Mutants of a minibinder against bacterial single-stranded DNA-binding protein

Target, bacterial single-stranded DNA-binding protein: MHAVKGTLNRVDLIGHLGADPEMRFLSSGKAVCRFNIATNRISGQNEQGQRNYETEWTQIEAWEQLAEQCNSYLHKGRKVLISGSLRTDSWTDKESGQTRYRTYVRAREVLFLDARSDQSSTPAEVGAQDTDDELPF

Starting binder: HLSPEELKALNRYKKAFAQFVKQEPRISKKVREKVLKRLKKLKTPEEVMKYIREFFRKYEEYAPEFFPSFLKILRKQ

A model of the two together, with the target as the first chain:
Amino acid sequence: MHAVKGTLNRVDLIGHLGADPEMRFLSSGKAVCRFNIATNRISGQNEQGQRNYETEWTQIEAWEQLAEQCNSYLHKGRKVLISGSLRTDSWTDKESGQTRYRTYVRAREVLFLDARSDQSSTPAEVGAQDTDDELPF
Amino acid sequence: HLSPEELKALNRYKKAFAQFVKQEPRISKKVREKVLKRLKKLKTPEEVMKYIREFFRKYEEYAPEFFPSFLKILRKQ
């Protein structure tokens, strides 16, 4: 689907997950996967001209097939590229009667950037099979 | 508590993951039997998807080969 004339709502983020994703299913069977990513922003400079950075946390929401992919592959610390749009949900808090808001990025695409296979763990090597955490050999 | 559509999702994920572990030659018989036994006990699609995520995290060094294989099977369901 092409963009609507006269408006643009697009967000691109590269960052790392702060915790494992949370996946839920609606009664309709639709899957939704939510997670937060950390990105850095410039917050000033020190006296040496080095830039100071602060972490910005952004909530991501993926649906359907993308939710399945995100849930299956992502965990705390993974690096991703998110492309999507800003969305704001609102509801009435039943305790206070106040309208509450939640702003997040509705993901359209997710690219998994952290493919480091150089994490050699001793249990994953052939000679390190003292446990039940085995692969085919 | 499950709607008909949630039950379909539960069965779809169980079937796809079971087929994946049965087809993957690099998964031992012991691991395969453990996964299949565990899947029988899971009652919600959330539980199944959490288990699947934990499996890929446990075998992260094999995820580049395993994950596309699982997804291909899942998309056929």
């Amino acid at each position: 689907m092409h963009a609507v004339k006269g408006t643009l709502n697009r967000v691109d983020l590269i960052g790392h997950l702060g915790a494992d994703p949370e996946m839920r299913f609606l009664s309709s069977g639709k899957a939704v996967c939510r997670f937060n990513i950390a990105t850095n922003r410039i917050s000033g400079q020190n006296e040496q001209g080095q830039r100071n950075y602060e972490t910005e946390w952004t909530q991501i929401e993926a649906w359907e097939q993308l939710a399945e992919q995100c849930n299956s592959y992502l965990h705390k610390g993974r690096k991703v590229l998110i492309s999507g749009s800003l969305r704001t949900d609102s509801w009435t808090d039943k305790e206070s009667g106040q309208t509450r808001y939640r702003t997040y990025v509705r993901a359209r695409e997710v690219l998994f950037l952290d493919a480091r296979s150089d994490q050699s763990s001793t249990p994953a090597e052939v000679g390190a099979q003292d446990t039940d955490d085995e692969l085919p050999f | 508590h499950l709607s008909p559509e949630e039950l379909k999702a539960l069965n779809r994920y169980k079937k796809a993951f079971a087929q994946f572990v049965k087809q993957e030659p690099r998964i031992s018989k012991k691991v395969r039997e453990k996964v299949l036994k565990r899947l029988k006990k899971l009652k919600t699609p959330e539980e199944v998807m959490k288990y699947i995520r934990e499996f890929f995290r446990k075998y992260e060094e094999y995820a580049p080969e395993f994950f596309p294989s699982f997804l291909k099977i899942l998309r056929k369901q």

All structures and outcomes here are computed predictions, and none has been checked by experiment.

The first mutant changes P to M at position 45, in binder helix 3. The starting binder serves as the baseline and has no reliable pose on the target, so the contacts of P45 are unknown. The change is predicted to weaken binding. The mutant cannot be placed reliably either and is dropped.

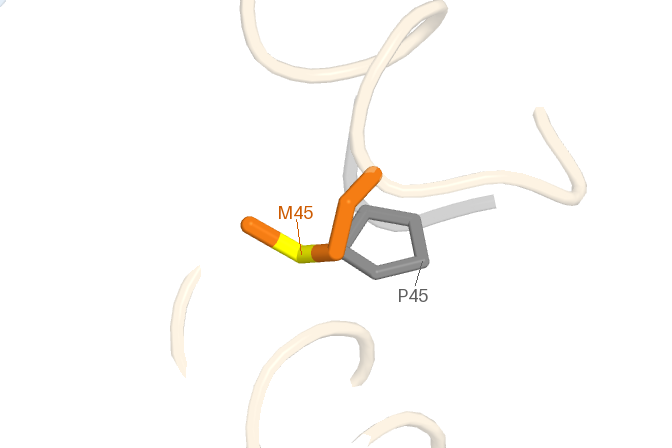
P to M at position 45, with the old binder overlaid on the new pose, the old side chain gray and the new one orange; target residues, blue in other close-ups, are too distant to draw. Here and below, any dashes link polar atoms that lie close in one sampled model; the description keeps to bonds found in a majority of the models.

Next is Y to E at position 59, a binder loop residue with unknown partners. Carrying it, the binder is predicted to interact with the target more weakly than the baseline does. The pose stays uncertain, offering no explanation, and Y59 is kept.

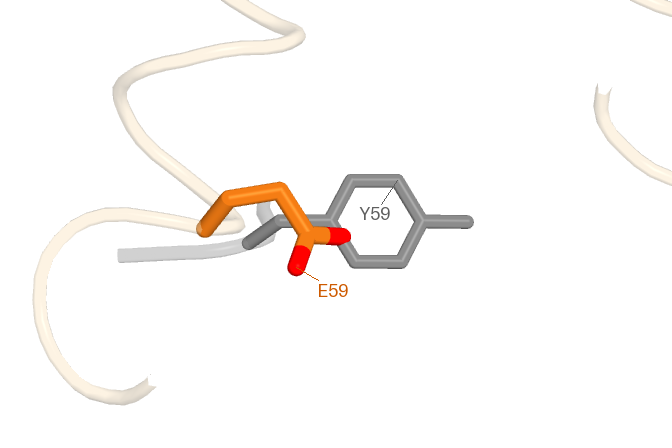
Y to E at position 59, with the old binder overlaid on the new pose and no target residue near enough to draw.

P to A at position 45 puts a small side chain at the unplaced proline of helix 3. The modelled interface is likely worse than the baseline's. No dependable contacts emerge to show why proline fares better than both alanine and methionine. P45 stays.

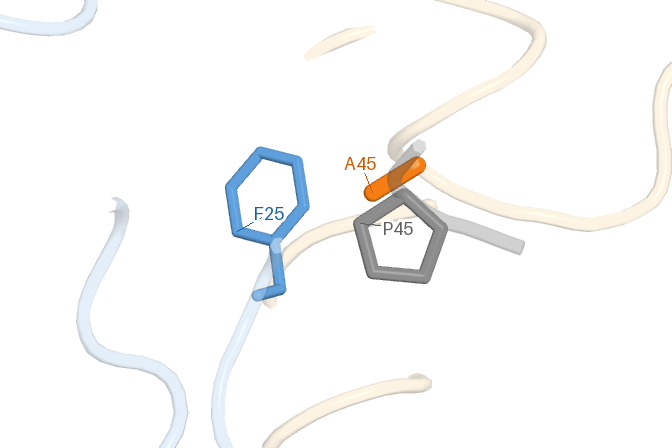
P to A at position 45, with target F25.

Y to F at position 13 removes a hydroxyl from binder helix 1, where the tyrosine's contacts are undetermined. In this mutant, predicted recognition of the target is poorer than in the baseline. The hydroxyl may matter, but the unsettled pose cannot confirm it. Y13 stays.

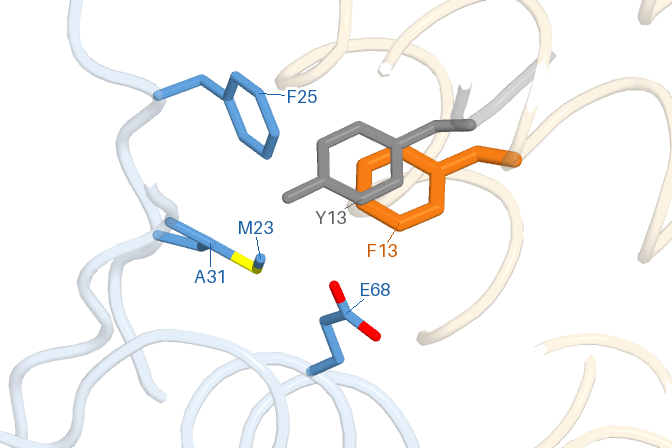
Y to F at position 13, with target M23, F25, A31 and E68.

R to Y at position 26 puts an aromatic ring in a binder loop, replacing an arginine with no assigned partners. With this change, predicted affinity falls. The new contacts are equally uncertain, and R26 is kept.

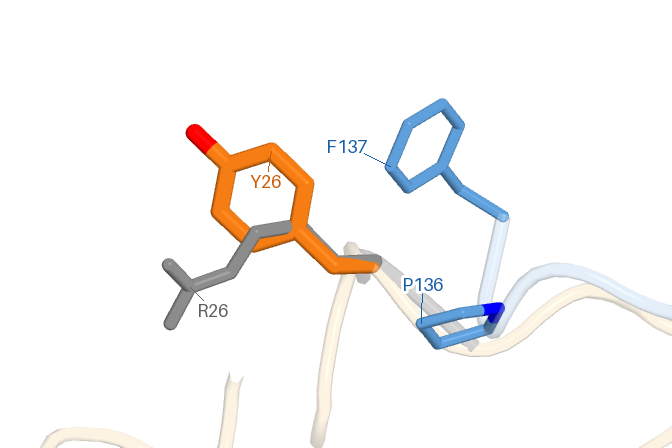
R to Y at position 26, with target P136 and F137 and the old binder overlaid on the new pose.

I to E at position 52 replaces a hydrophobic residue of binder helix 3, its contacts unknown, with an acid. The change weakens computed binding and is discarded. A charge here might disturb helix packing, though there is no trustworthy pose to check.

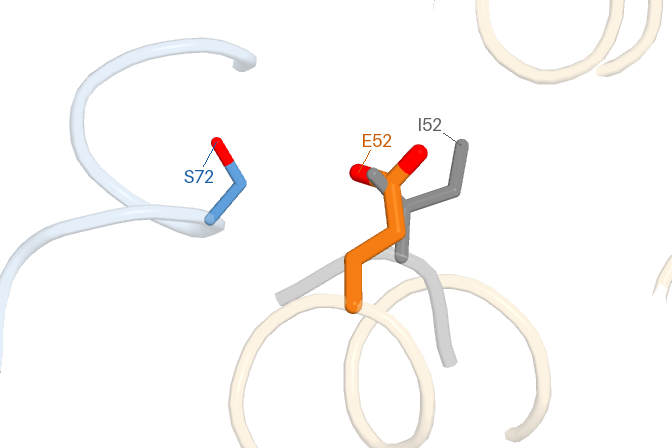
I to E at position 52, with target S72.

R to Y at position 75 alters binder helix 4, where the arginine's partners are unresolved. The binder carrying it forms a weaker predicted interaction than the baseline. Its placement is too doubtful to suggest a cause, and R75 stays.

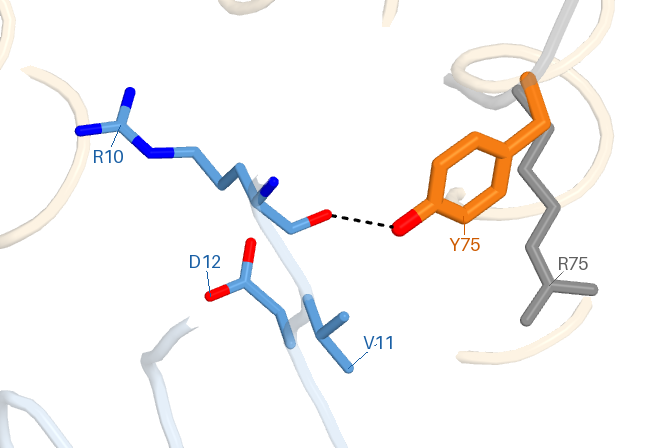
R to Y at position 75, with target R10, V11 and D12 and the old binder overlaid on the new pose.

F to Y at position 67 adds a hydroxyl to a helix 4 ring with no established contacts. The predicted interface is likely about as good as the baseline's. This mutant does take a defined pose, with Y67 resting against target S72 and Y73 and hydrogen bonding to the backbone of target Q69. These contacts bring no clear advantage, so F67 is kept.

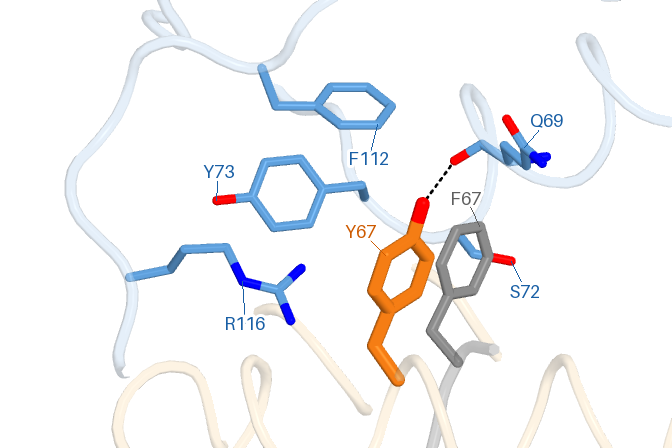
F to Y at position 67, with target Q69, S72, Y73, F112 and R116.

R to L at position 26 swaps the unplaced loop arginine for a hydrophobic residue. Modelled recognition in this mutant is poorer than in the baseline, so the change is dropped. No reliable contacts appear, but leucine and tyrosine both remove a positive charge, which may be their shared cost.

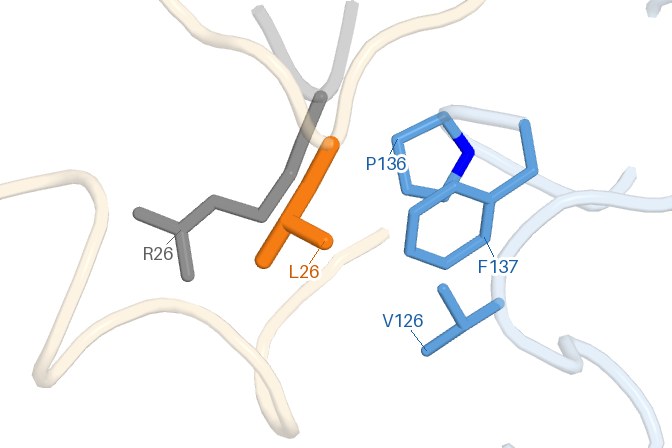
R to L at position 26, with target V126, P136 and F137.

E to N at position 60 neutralizes an acid in binder helix 4 whose partners are unknown. When it goes in, expected affinity drops. The pose remains ambiguous and gives no reason. E60 stays.

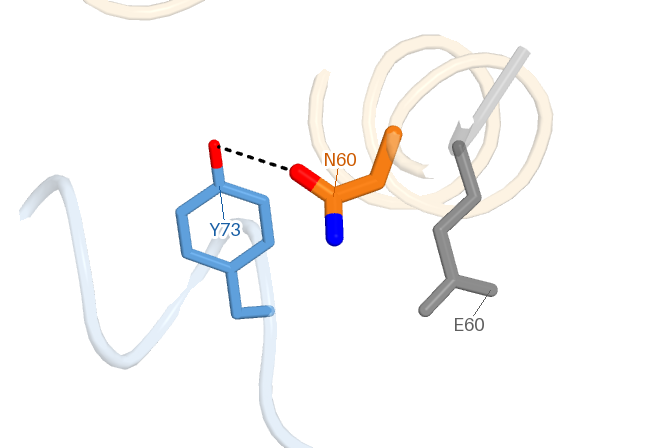
E to N at position 60, with target Y73 and the old binder overlaid on the new pose.

E to Y at position 5 puts a bulky ring early in binder helix 1, replacing a glutamate with undetermined contacts. The change is predicted to weaken binding. Y5 cannot be located on the target with confidence, and the starting binder remains the baseline.

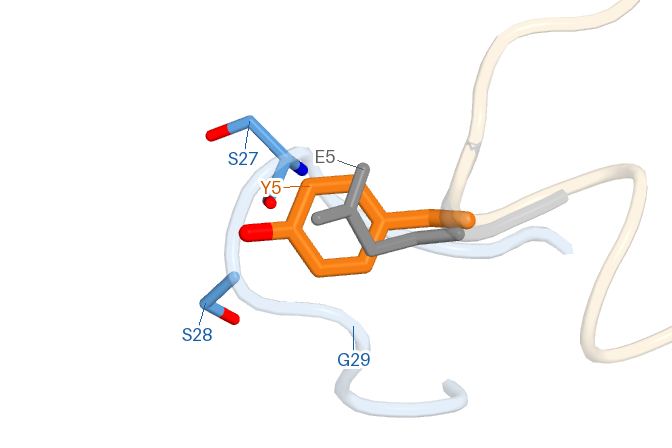
E to Y at position 5, with target S27, S28 and G29 and the old binder overlaid on the new pose.

E to K at position 61 reverses a charge in binder helix 4, again with no known prior contacts. Carrying it, the binder forms a far stronger predicted interaction than the baseline. The pose is now defined, yet K61 only grazes target Q119, so direct contact does not explain the gain. A more positive binder plausibly suits the target's acidic C-terminal tail. This mutant becomes the baseline.

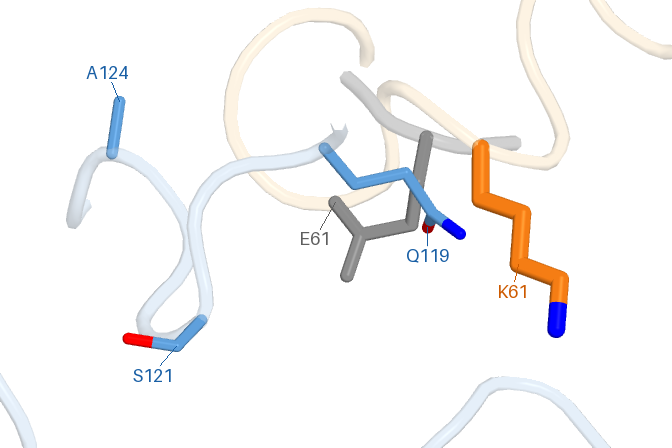
E to K at position 61, with target Q119, S121 and A124.

R to K at position 26 keeps the charge of the loop arginine, which now lies against target F137. The computed interface is likely on a par with the baseline's. The pose shifts: K26 meets target A124, and its backbone hydrogen bonds to that of target V126. Binder S28 also hydrogen bonds to the V126 backbone, and binder K34 contacts target E134. The rearrangement seems an even trade, and R26 stays.

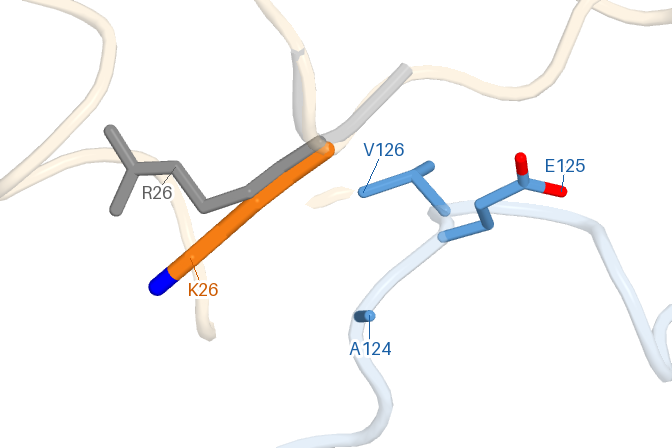
R to K at position 26, with target A124, E125 and V126 and the old binder overlaid on the new pose.

E to G at position 5 removes a helix 1 side chain that rests on target S28. In this mutant, predicted recognition improves over the baseline. G5 makes a backbone-to-backbone hydrogen bond with target S27. Elsewhere, binder K34 and K58 gain salt bridges to target E134, while binder E6 loses contact with target L26. Tyrosine also removes the charge but fares worse on the starting binder, so glycine's small size or flexibility may be what lets the backbones meet. G5 joins K61 in the baseline.

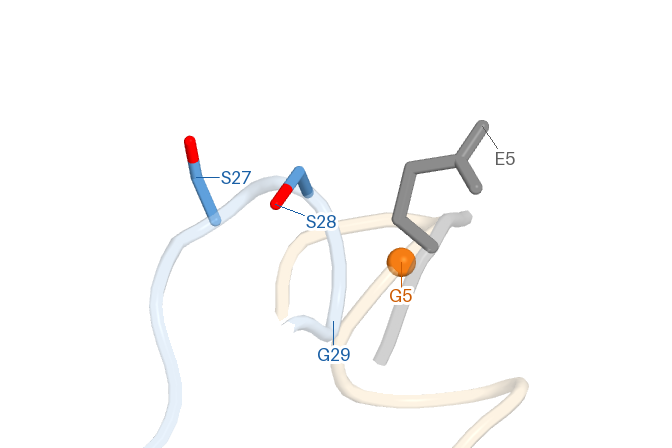
E to G at position 5, with target S27, S28 and G29.

R to K at position 26 is repeated on this baseline, where R26 has no persistent target contact. With lysine in place, predicted affinity roughly holds. K26 again bonds backbone to backbone with target V126. Binder K30 and K58 gain hydrogen bonds to the backbones of target D130 and E134, respectively, but the K34 and K58 salt bridges to E134 disappear. Gains and losses probably cancel, and R26 is kept.

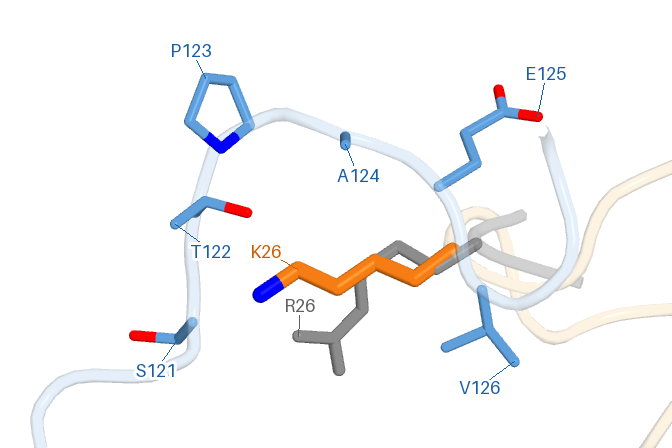
R to K at position 26, with target S121 through V126.

A to E at position 9 replaces a small helix 1 residue that sits against target F25. The change is predicted to weaken binding greatly, and the binder no longer has a dependable pose. A longer, charged side chain probably cannot fit beside that aromatic ring, and would be costly to shield from water. A9 stays.

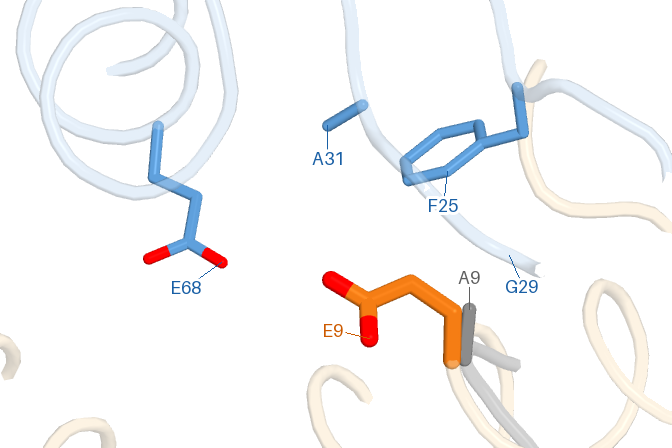
A to E at position 9, with target F25, G29, A31 and E68 and the mutant overlaid on the earlier design's pose.

F to I at position 67 replaces the helix 4 ring that now contacts target Q69, S72 and Y73. The binder carrying it forms a stronger modelled interaction than the baseline. I67 retains S72 and Y73 but leaves Q69; binder L71 gains contact with target E68, and binder K58 loses its salt bridge to target E134. The smaller, branched side chain may seat the helix better than either phenylalanine or tyrosine. I67 joins G5 and K61 in the baseline.

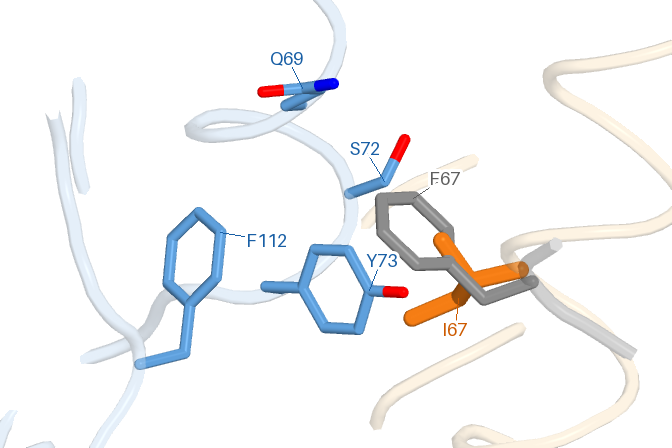
F to I at position 67, with target Q69, S72, Y73 and F112.

V to A at position 31 trims a residue of binder helix 2 that only brushes target G127, D130 and L135. The predicted interface is likely about equal to the baseline's. A31 lightly touches target V126 and G127. Binder S28 gains contact with target E125 and a hydrogen bond to the backbone of target G127, while binder P64 meets target R116. Position 31 seems too peripheral for this trimming to matter, and V31 stays.

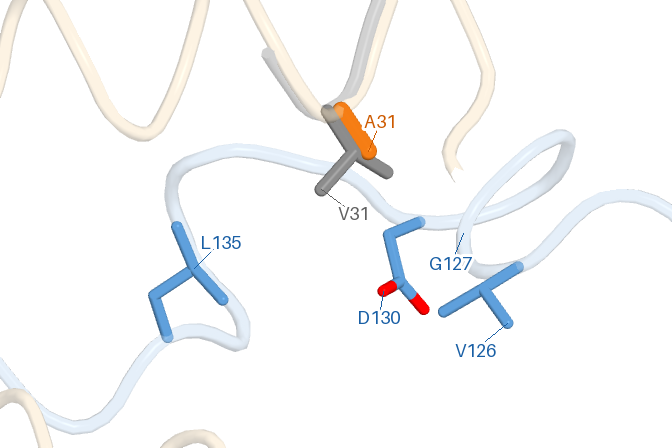
V to A at position 31, with target V126, G127, D130 and L135.

The best design of the series carries E to G at position 5, E to K at position 61 and F to I at position 67. It has a confidently modelled interface and is predicted to bind far better than the start.

Final binder: HLSPGELKALNRYKKAFAQFVKQEPRISKKVREKVLKRLKKLKTPEEVMKYIREFFRKYEKYAPEFIPSFLKILRKQ

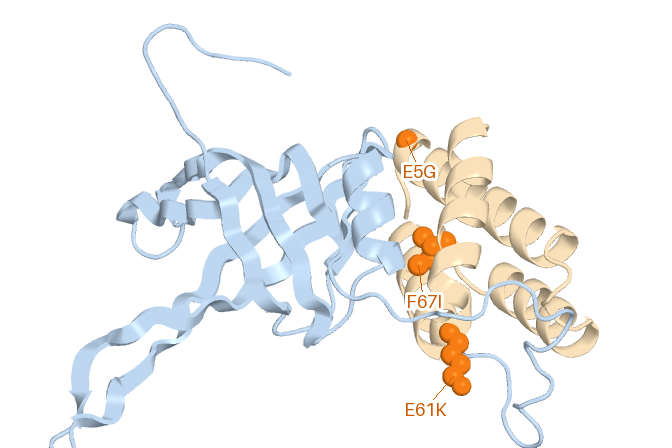
The whole final complex, with the target pale blue, the binder pale orange and the side chains that differ from the start as orange spheres.

The predictions favor a binder that covers target F25 and the nearby helix from Q65 to Y73 with mostly nonpolar side chains. Binder A9, Y13, P45 and M49 gather around F25, along with E46, while binder F56, I67, L71 and L74 lie along the helix. Polar contacts complete this patch. Target E68 takes salt bridges from binder R12 and R75 and a hydrogen bond from binder Y13, and binder R53 hydrogen bonds to target N71. Binder R57 and E60 pair with target D20 and R78, respectively.

For the target's tail, the models favor positive charge alongside aromatic packing. Binder K58 forms salt bridges with target D130 and D133, binder Y59, Y62 and F66 surround target V126, and binder Y51 meets target F137.

Among the side chains compared, the predictions prefer glycine at binder position 5, beside the target's S27 loop, isoleucine over an aromatic ring at 67, lysine over glutamate at 61, and either arginine or lysine at 26. On the uncertainly placed starting binder, they disfavor glutamate at 52 or 59 and the replacements tried for Y13, P45, E60 and R75. The clearest thing to avoid is glutamate at position 9, where target F25 appears to need a small, nonpolar neighbor.